# Substitutions in a minibinder against a fungal ketoreductase domain protein

The target was a ketoreductase (KR) domain-containing protein from *Fusarium oxysporum*.

Target sequence: MLILRELVSNPLASCFLVGGFGGLGKALAVWLVERRAKHLVFLSRSGMAESKFSAELGAMGCSVITVKGSVNNLEDVEDAIKKAPCPIRGVFHFFMVQMDSPLLDMTWKDWKDASEPKVNGTWNLHRALHGQPLDHFWLASSIVTVTYQPGQGNYKARRTFIESFCQYRHSLGLPTFVLSICGTKTSDTWQR

Starting minibinder sequence: DIGYEEISEEDKEEMIRQYEEMAESLDPEEREKALKRLERSRNDPRELFEAFILLQLDYYASQ

This is the structural model for those sequences.
């Protein structure tokens, strides 16, 4: 399996970025292009890359294809994969779980409703990329709460999906890497 | 977007601490860029989170 630098600089690889051209999406795209990425495919609900931004990346030698769609719609994910100019070897899925209510007002249902669409979209990526020789599948989620407590019960409960998903893919011999979100031990999470 | 209003000052300080610690493992040129990004981002939790994500990618790309 290629290390991240070798994947990003591979001229015969596409990088699949899930999410829009928000601040993080643009920052990730620039990070990749500065490291000689040649093909980026975006899937986002708005579908709109600013033409100036896409042209700037193109001037740096990177083609950008933007697909309007939702990761929660399997057909949209499949369409983005089909439109990639080269095989997808890296996926960057940085999804958000936002807490729209103060903690005192947050119910399990509120948390679940905010989280489940992102969970379902992650599973759609897993299914649609079946049989692709991925080198990297990177996940990151929003920072909601970080605790440094012995036992880590609250922390693990809030991150259980990402850890379970990573463990499951590793049991199948598939790459999955999770970026640390403050308080996460890198060696336990990142190589799985 | 990410809900950053929920990040405590204590969590922000820990994120900055981890950021600086990880940046020390980078080559001098990359470390300088990372620390400049941190200084621009310190007072905006959203930008700080984004900077931390990019630092981690820099770290793993250097491995």
């Amino acid at each position: 399996m290629l290390i991240l630098r070798e994947l990003v600089s591979n001229p015969l690889a596409s990088c699949f970025l899930v999410g829009g051209f928000g601040g993080l999406g643009k920052a990730l795209a620039v990070w990749l292009v500065e490291r000689r990425a040649k093909h980026l495919v975006f899937l986002s609900r708005s579908g709109m890359a600013e033409s100036k931004f896409s042209a700037e990346l193109g001037a740096m030698g990177c083609s950008v294809i933007t697909v309007k769609g939702s990761v929660n719609n399997l057909e949209d994910v499949e369409d983005a994969i089909k439109k990639a100019p080269c095989p997808i070897r890296g996926v960057f899925h940085f999804f958000m779980v936002q807490m729209d209510s103060p903690l005192l007002d947050m119910t399990w249902k509120d948390w679940k409703d905010a989280s489940e669409p992102k969970v379902n979209g992650t599973w759609n990526l897993h299914r649609a990329l079946h049989g692709q020789p991925l080198d990297h599948f990177w996940l990151a989620s929003s920072i909601v709460t970080v605790t440094y407590q012995p036992g880590q019960g609250n922390y693990k409960a809030r991150r259980t999906f990402i850890e379970s998903f990573c463990q499951y893919r590793h049991s199948l011999g598939l790459p999955t890497f999770v970026l640390s979100i403050c308080g996460t031990k890198t060696s336990d999470t990142w190589q799985r | 977007d990410i809900g950053y209003e929920e990040i405590s000052e204590e969590d922000k300080e820990e994120m900055i601490r981890q950021y600086e610690e990880m940046a020390e493992s980078l080559d001098p040129e990359e470390r300088e860029k990372a620390l400049k990004r941190l200084e621009r981002s310190r007072n905006d939790p959203r930008e700080l989170f984004e900077a931390f994500i990019l630092l981690q990618l820099d770290y793993y790309a250097s491995q």

All structures and effects on binding described here were computed rather than measured.

## I2V/L54V/Y60F

Relative to the starting design, the first template, I2V/L54V/Y60F appeared to weaken predicted binding. Binder Leu54 had rested against target Ala27 and Trp31, and binder Tyr60 against target Trp138. The mutant could not be placed reliably, so poorer coverage by the shorter valine was only one possible cause.

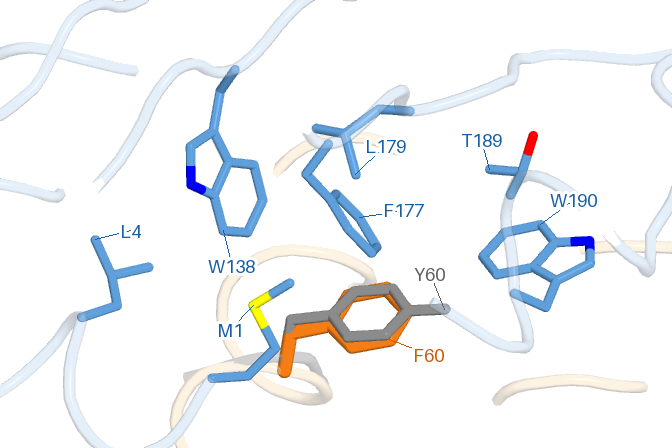
Y60F near target Trp138, Phe177 and Leu179, with the old side chain gray, the new one orange and target residues blue. The close-ups each come from a single predicted structure, whose polar contacts are dashed; the description keeps to bonds found in a majority of the models.

## I2L/I53F

Predicted affinity was essentially flat for I2L/I53F, and the template was kept. Binder Phe53 retained the isoleucine's contacts with target Leu24, Phe94 and Leu179 and added Leu28 and Ile181, while binder Leu2 reached target Pro102. The binder shifted, however, and losses such as its Glu50 hydrogen bond to the target Leu24 backbone may have offset these gains.

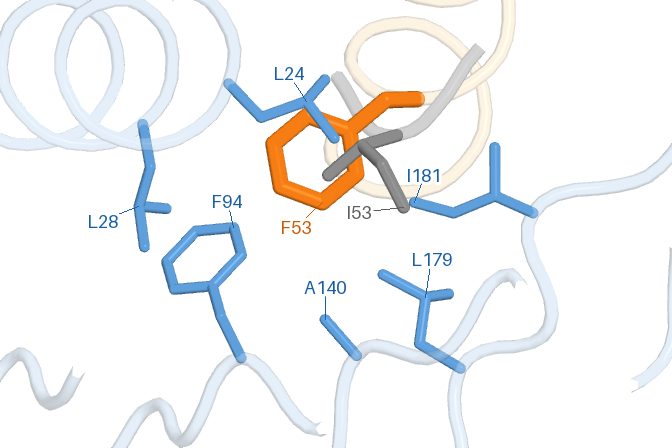
I53F among target Leu24, Leu28, Phe94 and Leu179.

## R46N/D58L

The R46N/D58L mutant was predicted to bind far worse and gave no dependable complex. Binder Arg46 had lacked a steady partner, whereas Asp58 had formed a hydrogen bond with target Trp31 and a salt bridge with target Arg35. Leucine can form neither, which made D58L the likelier cause.

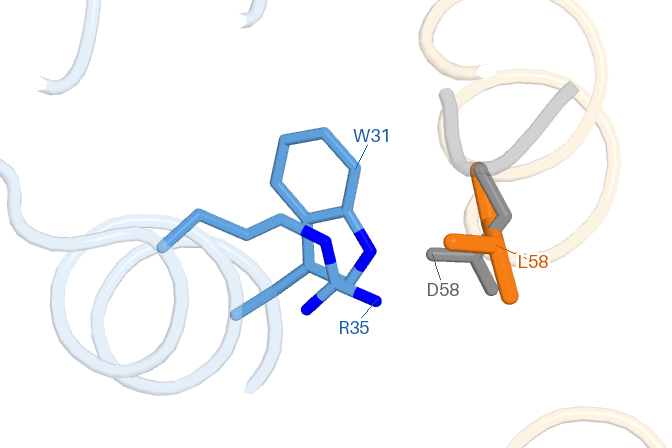
D58L beside target Trp31 and Arg35.

## D1R/E6D/R46L

Following D1R/E6D/R46L, predicted binding was reduced. None of the replaced residues had touched the target consistently, and the mutant's placement was uncertain, so the contacts offered no explanation.

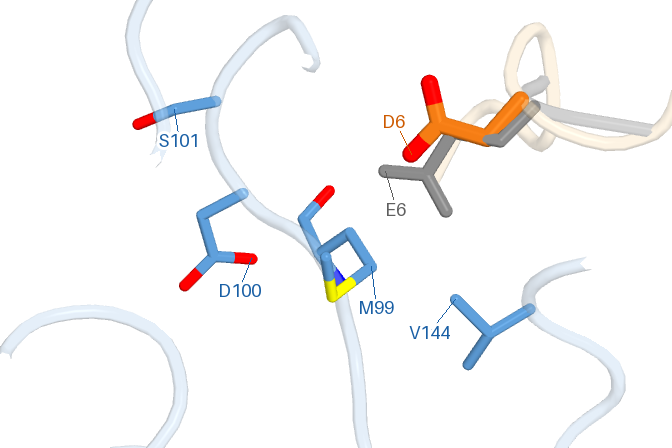
E6D near target Met99, Asp100 and Ser101, with the mutant laid onto the template's pose.

## Q56Y/Y60W

Q56Y/Y60W seemed to hurt modelled binding. Binder Tyr56 reached target Thr186 and Asp188, and binder Trp60 added target Trp190, but the hydrogen bond from binder Gln56 to the target Ser180 backbone disappeared as the binder moved. The extra bulk apparently did not compensate for the disturbed fit.

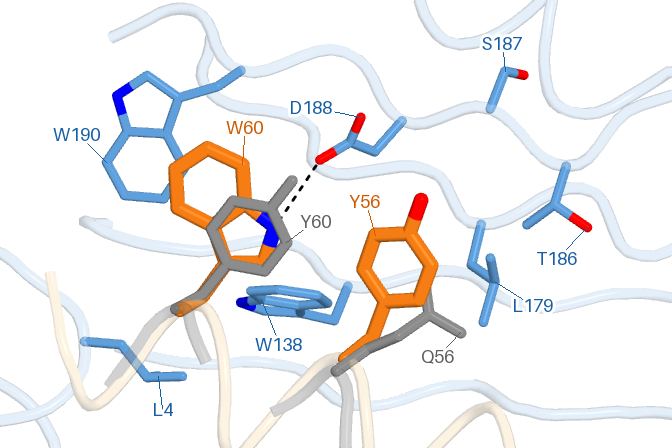
Q56Y/Y60W near target Trp138, Leu179, Thr186 and Trp190.

## D11E/L54H/L57M

Computed affinity fell with D11E/L54H/L57M, and no reliable arrangement emerged. Binder Asp11 had been peripheral, but Leu54 and Leu57 had both lain against target Trp31. A polar histidine and a flexible methionine may have suited this hydrophobic surface less well.

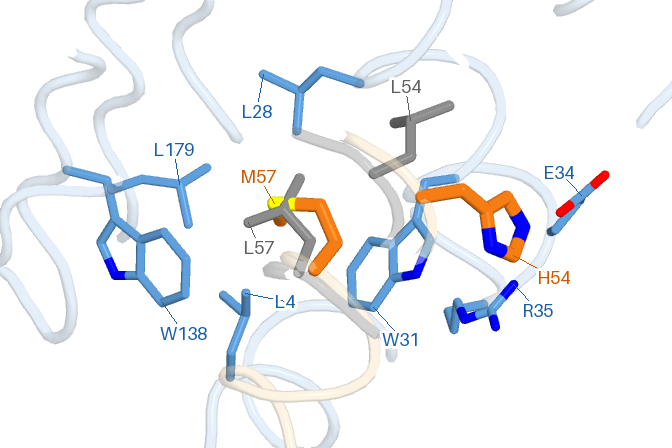
L54H/L57M around target Leu28, Trp31 and Trp138.

## R46E/F52I/L54K

The R46E/F52I/L54K mutant was expected to bind far worse, and its position on the target was unresolved. Binder Phe52 had only grazed target Ser180 and Cys182. Placing a charge where binder Leu54 had covered target Ala27 and Trp31 was plausibly costly, although this was not tested alone.

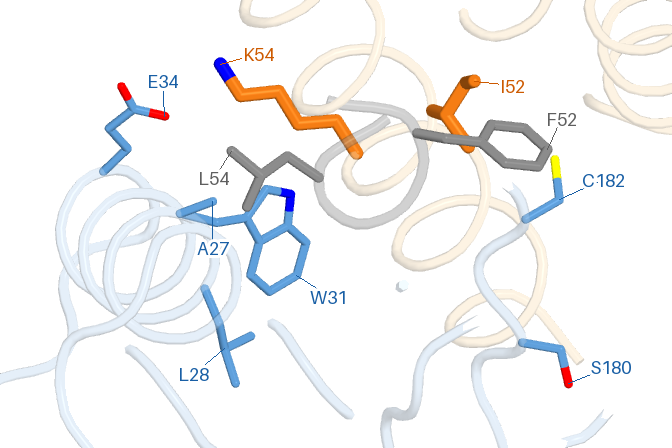
F52I/L54K near target Ala27, Trp31, Ser180 and Cys182.

## F49H/I53F

Following F49H/I53F, predicted binding was enhanced, and this mutant became the template. Binder Phe53 again added target Leu28 and Ile181 in a shifted pose, while binder His49 kept target Ile181 but gave up Ile143. Since I53F had brought no net gain alongside I2L, any benefit from filling this hydrophobic pocket probably depended on the accompanying substitution. The smaller histidine, one helical turn away, may have helped accommodate the ring.

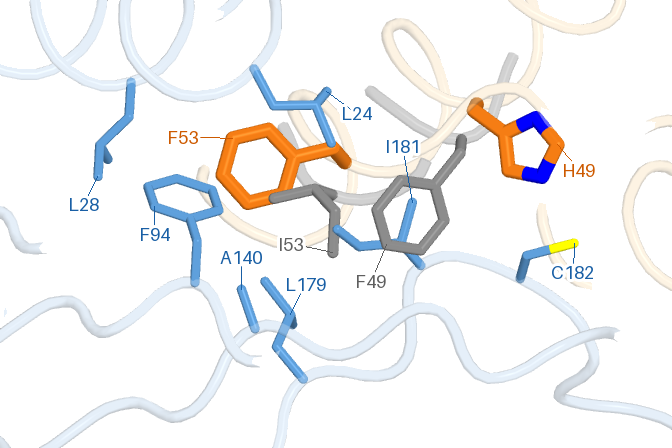
F49H/I53F among target Leu24, Leu28, Phe94 and Ile181.

## I2D/E5K/Q18Y

I2D/E5K/Q18Y appeared to impair predicted binding. Binder Ile2 had leaned on target Gln98, whereas Asp2 merely brushed target Lys185 in an altered pose. Binder positions 5 and 18 also lost their light contacts, suggesting a loosened interface rim.

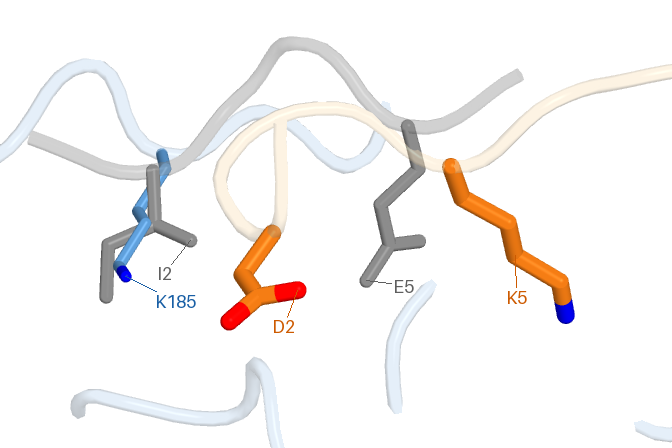
I2D/E5K near target Lys185, with the old binder laid onto the new pose.

## E5D/E6Y/F52Y

Predicted affinity rose with E5D/E6Y/F52Y, and all three substitutions were carried forward. Binder Phe52 had skimmed target Ser180 and Ile181, whereas Tyr52 settled against target Gly183 as the pose adjusted. Glycine leaves the backbone accessible to a flat ring, which may have helped. Binder Asp5 and Tyr6 made no persistent contact, though indirect contributions remained possible.

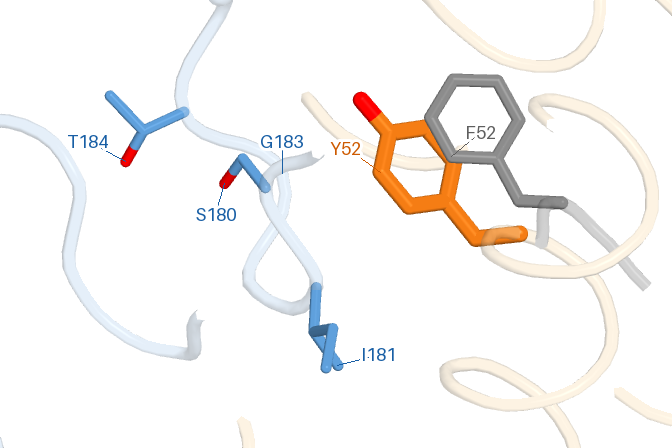
F52Y beside target Ser180, Ile181 and Gly183.

## Y52F/D58N

The Y52F/D58N mutant was predicted to bind less well than the new template. Binder Phe52 only grazed target Gly183, and binder Asn58 hydrogen-bonded to target Trp31 and Arg35 without the former salt bridge. Either the missing hydroxyl or the missing charge could have been responsible.

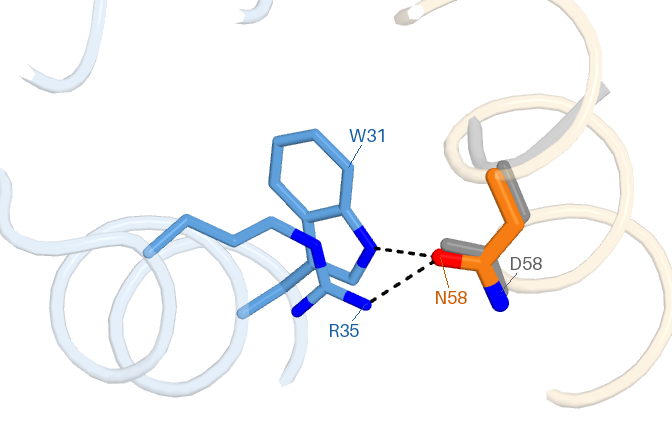
D58N beside target Trp31 and Arg35.

## Q18H/E50S/Y52H

Following Q18H/E50S/Y52H, modelled binding was sharply reduced. Binder His18 lost the glutamine's hydrogen bond to the target Gly183 backbone and its contact with Lys185, and binder Ser50 scarcely reached target Leu24. In the shifted complex, binder His52 hydrogen-bonded to the target Cys182 backbone, apparently too little to compensate.

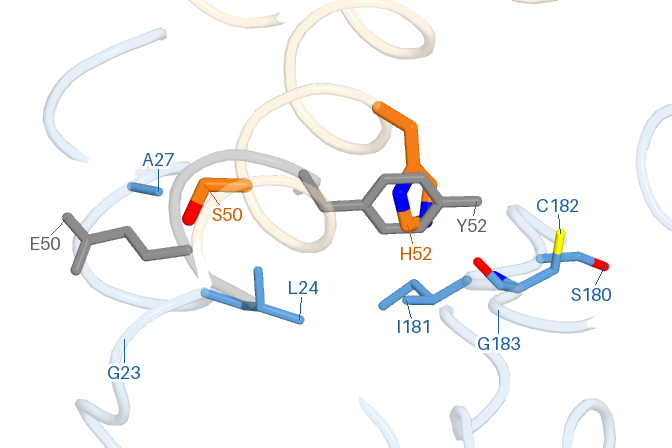
E50S/Y52H near target Leu24, Ile181 and Cys182.

## Y52L/L57A

Y52L/L57A seemed to damage predicted binding severely. Binder Leu52 met target Ile181 instead of Gly183, and binder Ala57 kept target Trp31 and Trp138 but lost Leu28. Although the repositioned binder gained contacts elsewhere, alanine probably left hydrophobic space unfilled.

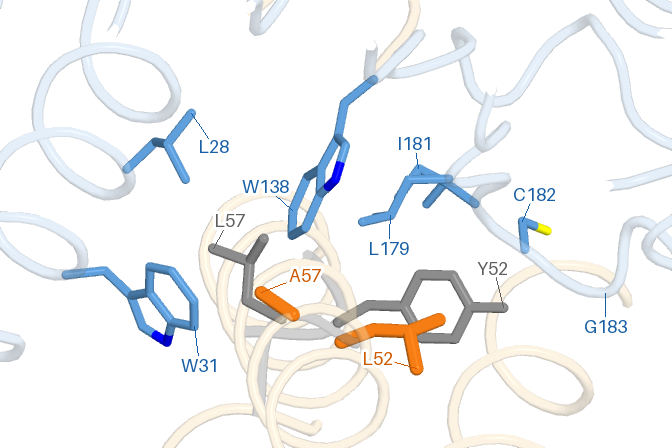
Y52L/L57A near target Leu28, Trp31, Trp138 and Ile181.

## Q56S/Y60V

Computed affinity dropped steeply with Q56S/Y60V. Binder Ser56 lacked the hydrogen bond to the target Ser180 backbone, and binder Val60 touched only target Phe177, where tyrosine had also covered Trp138 and Leu179. The pose changed, and both replacements appeared too short for their sites.

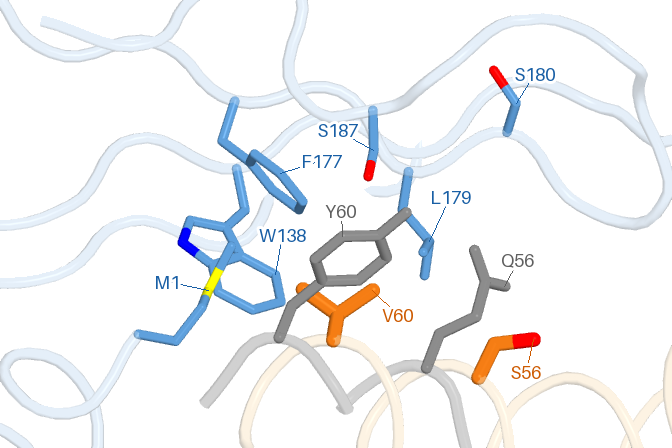
Q56S/Y60V near target Trp138, Phe177, Leu179 and Ser180.

## I2F/Y4L/E50I

The I2F/Y4L/E50I mutant was predicted to bind better and became the template. Binder Phe2 lay against target Gln98, which isoleucine had only brushed, and binder Leu4 preserved the contact with target Leu24. Binder Ile50 met target Gly23, whereas glutamate had met Leu24. Firmer loop packing and removal of a charge beside a nonpolar surface may both have contributed.

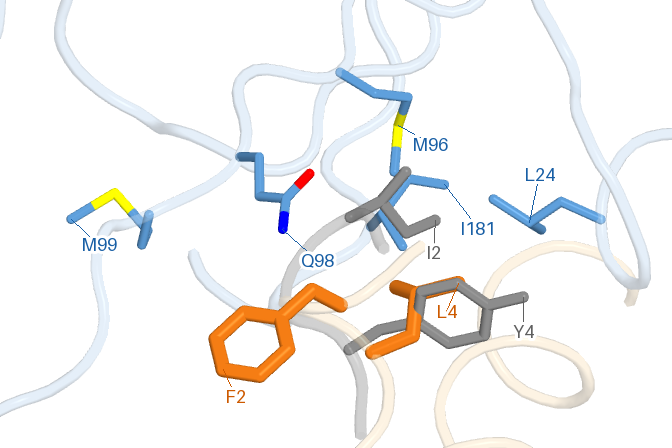
I2F/Y4L near target Leu24 and Gln98, with the old binder laid onto the new pose.

## E21V/L54N

Following E21V/L54N, predicted binding was diminished. Binder position 21 had no regular partner in either form, but Asn54 made only marginal contact with target Ala27 and Trp31, and binder Ile50 lost target Gly23. As with earlier mutants at position 54, this suggested a preference for leucine.

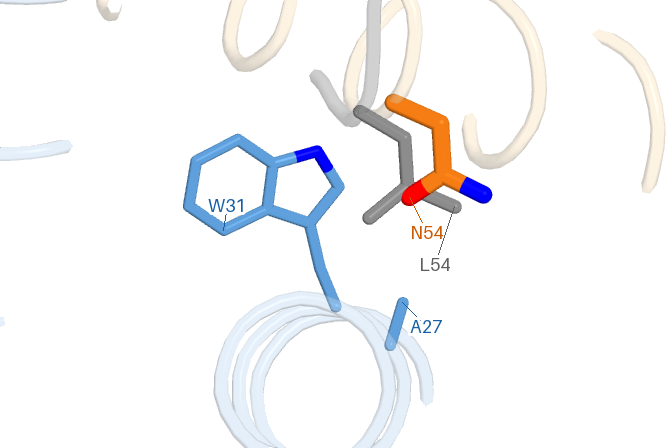
L54N beside target Ala27 and Trp31.

## E30S/A61K/Q63A

E30S/A61K/Q63A appeared to weaken modelled binding greatly. Binder Ala61 had fitted against target Leu4 and Trp31, with a main-chain hydrogen bond to Arg5. Binder Lys61 kept only Trp31 and approached target Arg35, suggesting charge repulsion. The other two substitutions removed only faint contacts.

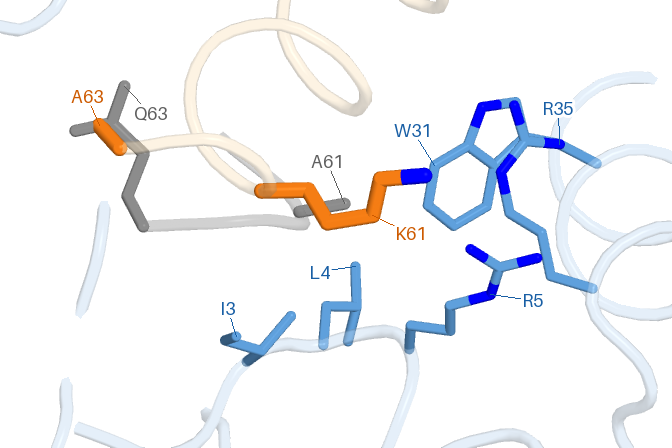
A61K/Q63A near target Leu4, Arg5, Trp31 and Arg35.

## I50T/Y52F/L57F

Predicted affinity declined with I50T/Y52F/L57F, so the template was retained. Binder Phe57 added target Leu28, Phe92 and Leu179, binder Phe52 stayed on target Gly183, and binder Thr50 exchanged target Gly23 for Leu24. These contacts did not readily explain the decline, which might have reflected crowding at position 57 or either accompanying substitution.

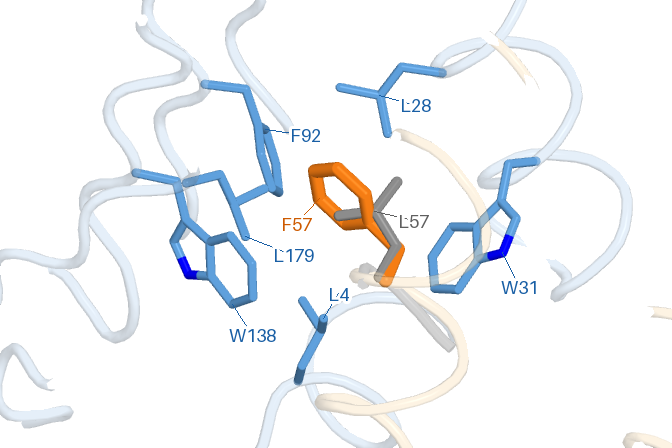
L57F among target Leu28, Trp31, Phe92 and Trp138.

## I2F/Y4L/E5D/E6Y/F49H/E50I/F52Y/I53F

The best design combined F49H/I53F, E5D/E6Y/F52Y and I2F/Y4L/E50I. It was predicted to bind far better than the starting minibinder, with a confidently modelled interface.

Final sequence: DFGLDYISEEDKEEMIRQYEEMAESLDPEEREKALKRLERSRNDPRELHIAYFLLQLDYYASQ

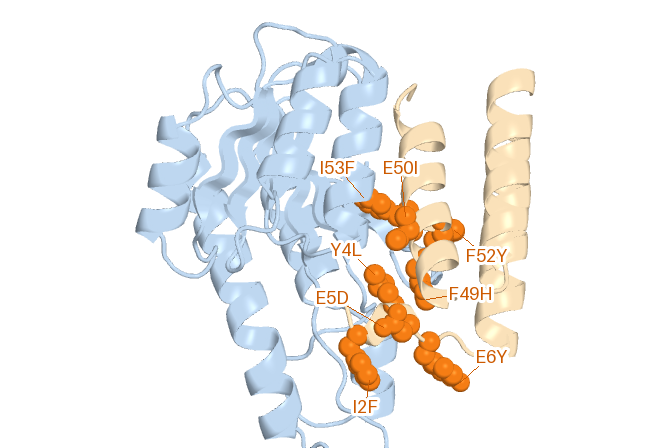
The final complex, with the target pale blue, the binder pale orange and side chains that differ from the start as orange spheres.

The predictions favored an interface carried by the binder's third helix. Its hydrophobic face placed Phe53 among target Leu24, Leu28, Phe94 and Leu179, leucines at positions 54 and 57 against target Trp31, and Tyr60 across target Trp138, Phe177 and Leu179. Two polar anchors accompanied it: binder Gln56, long enough to reach the target Ser180 backbone, and the acidic Asp58, paired with target Trp31 and Arg35. A small alanine suited binder position 61.

Around this core, the favored binder had Tyr52 and a hydrogen-bonding Gln18 at target Gly183, histidine at position 49, and nonpolar side chains at positions 2, 4, 15 and 50. Because substitutions came in groups, these individual preferences remained inferences. The predictions disfavored mutants with polar residues at binder position 54, shortened side chains at 56, 57 or 60, no negative charge at 58, or a positive charge at 61, and they did not reliably reward added bulk.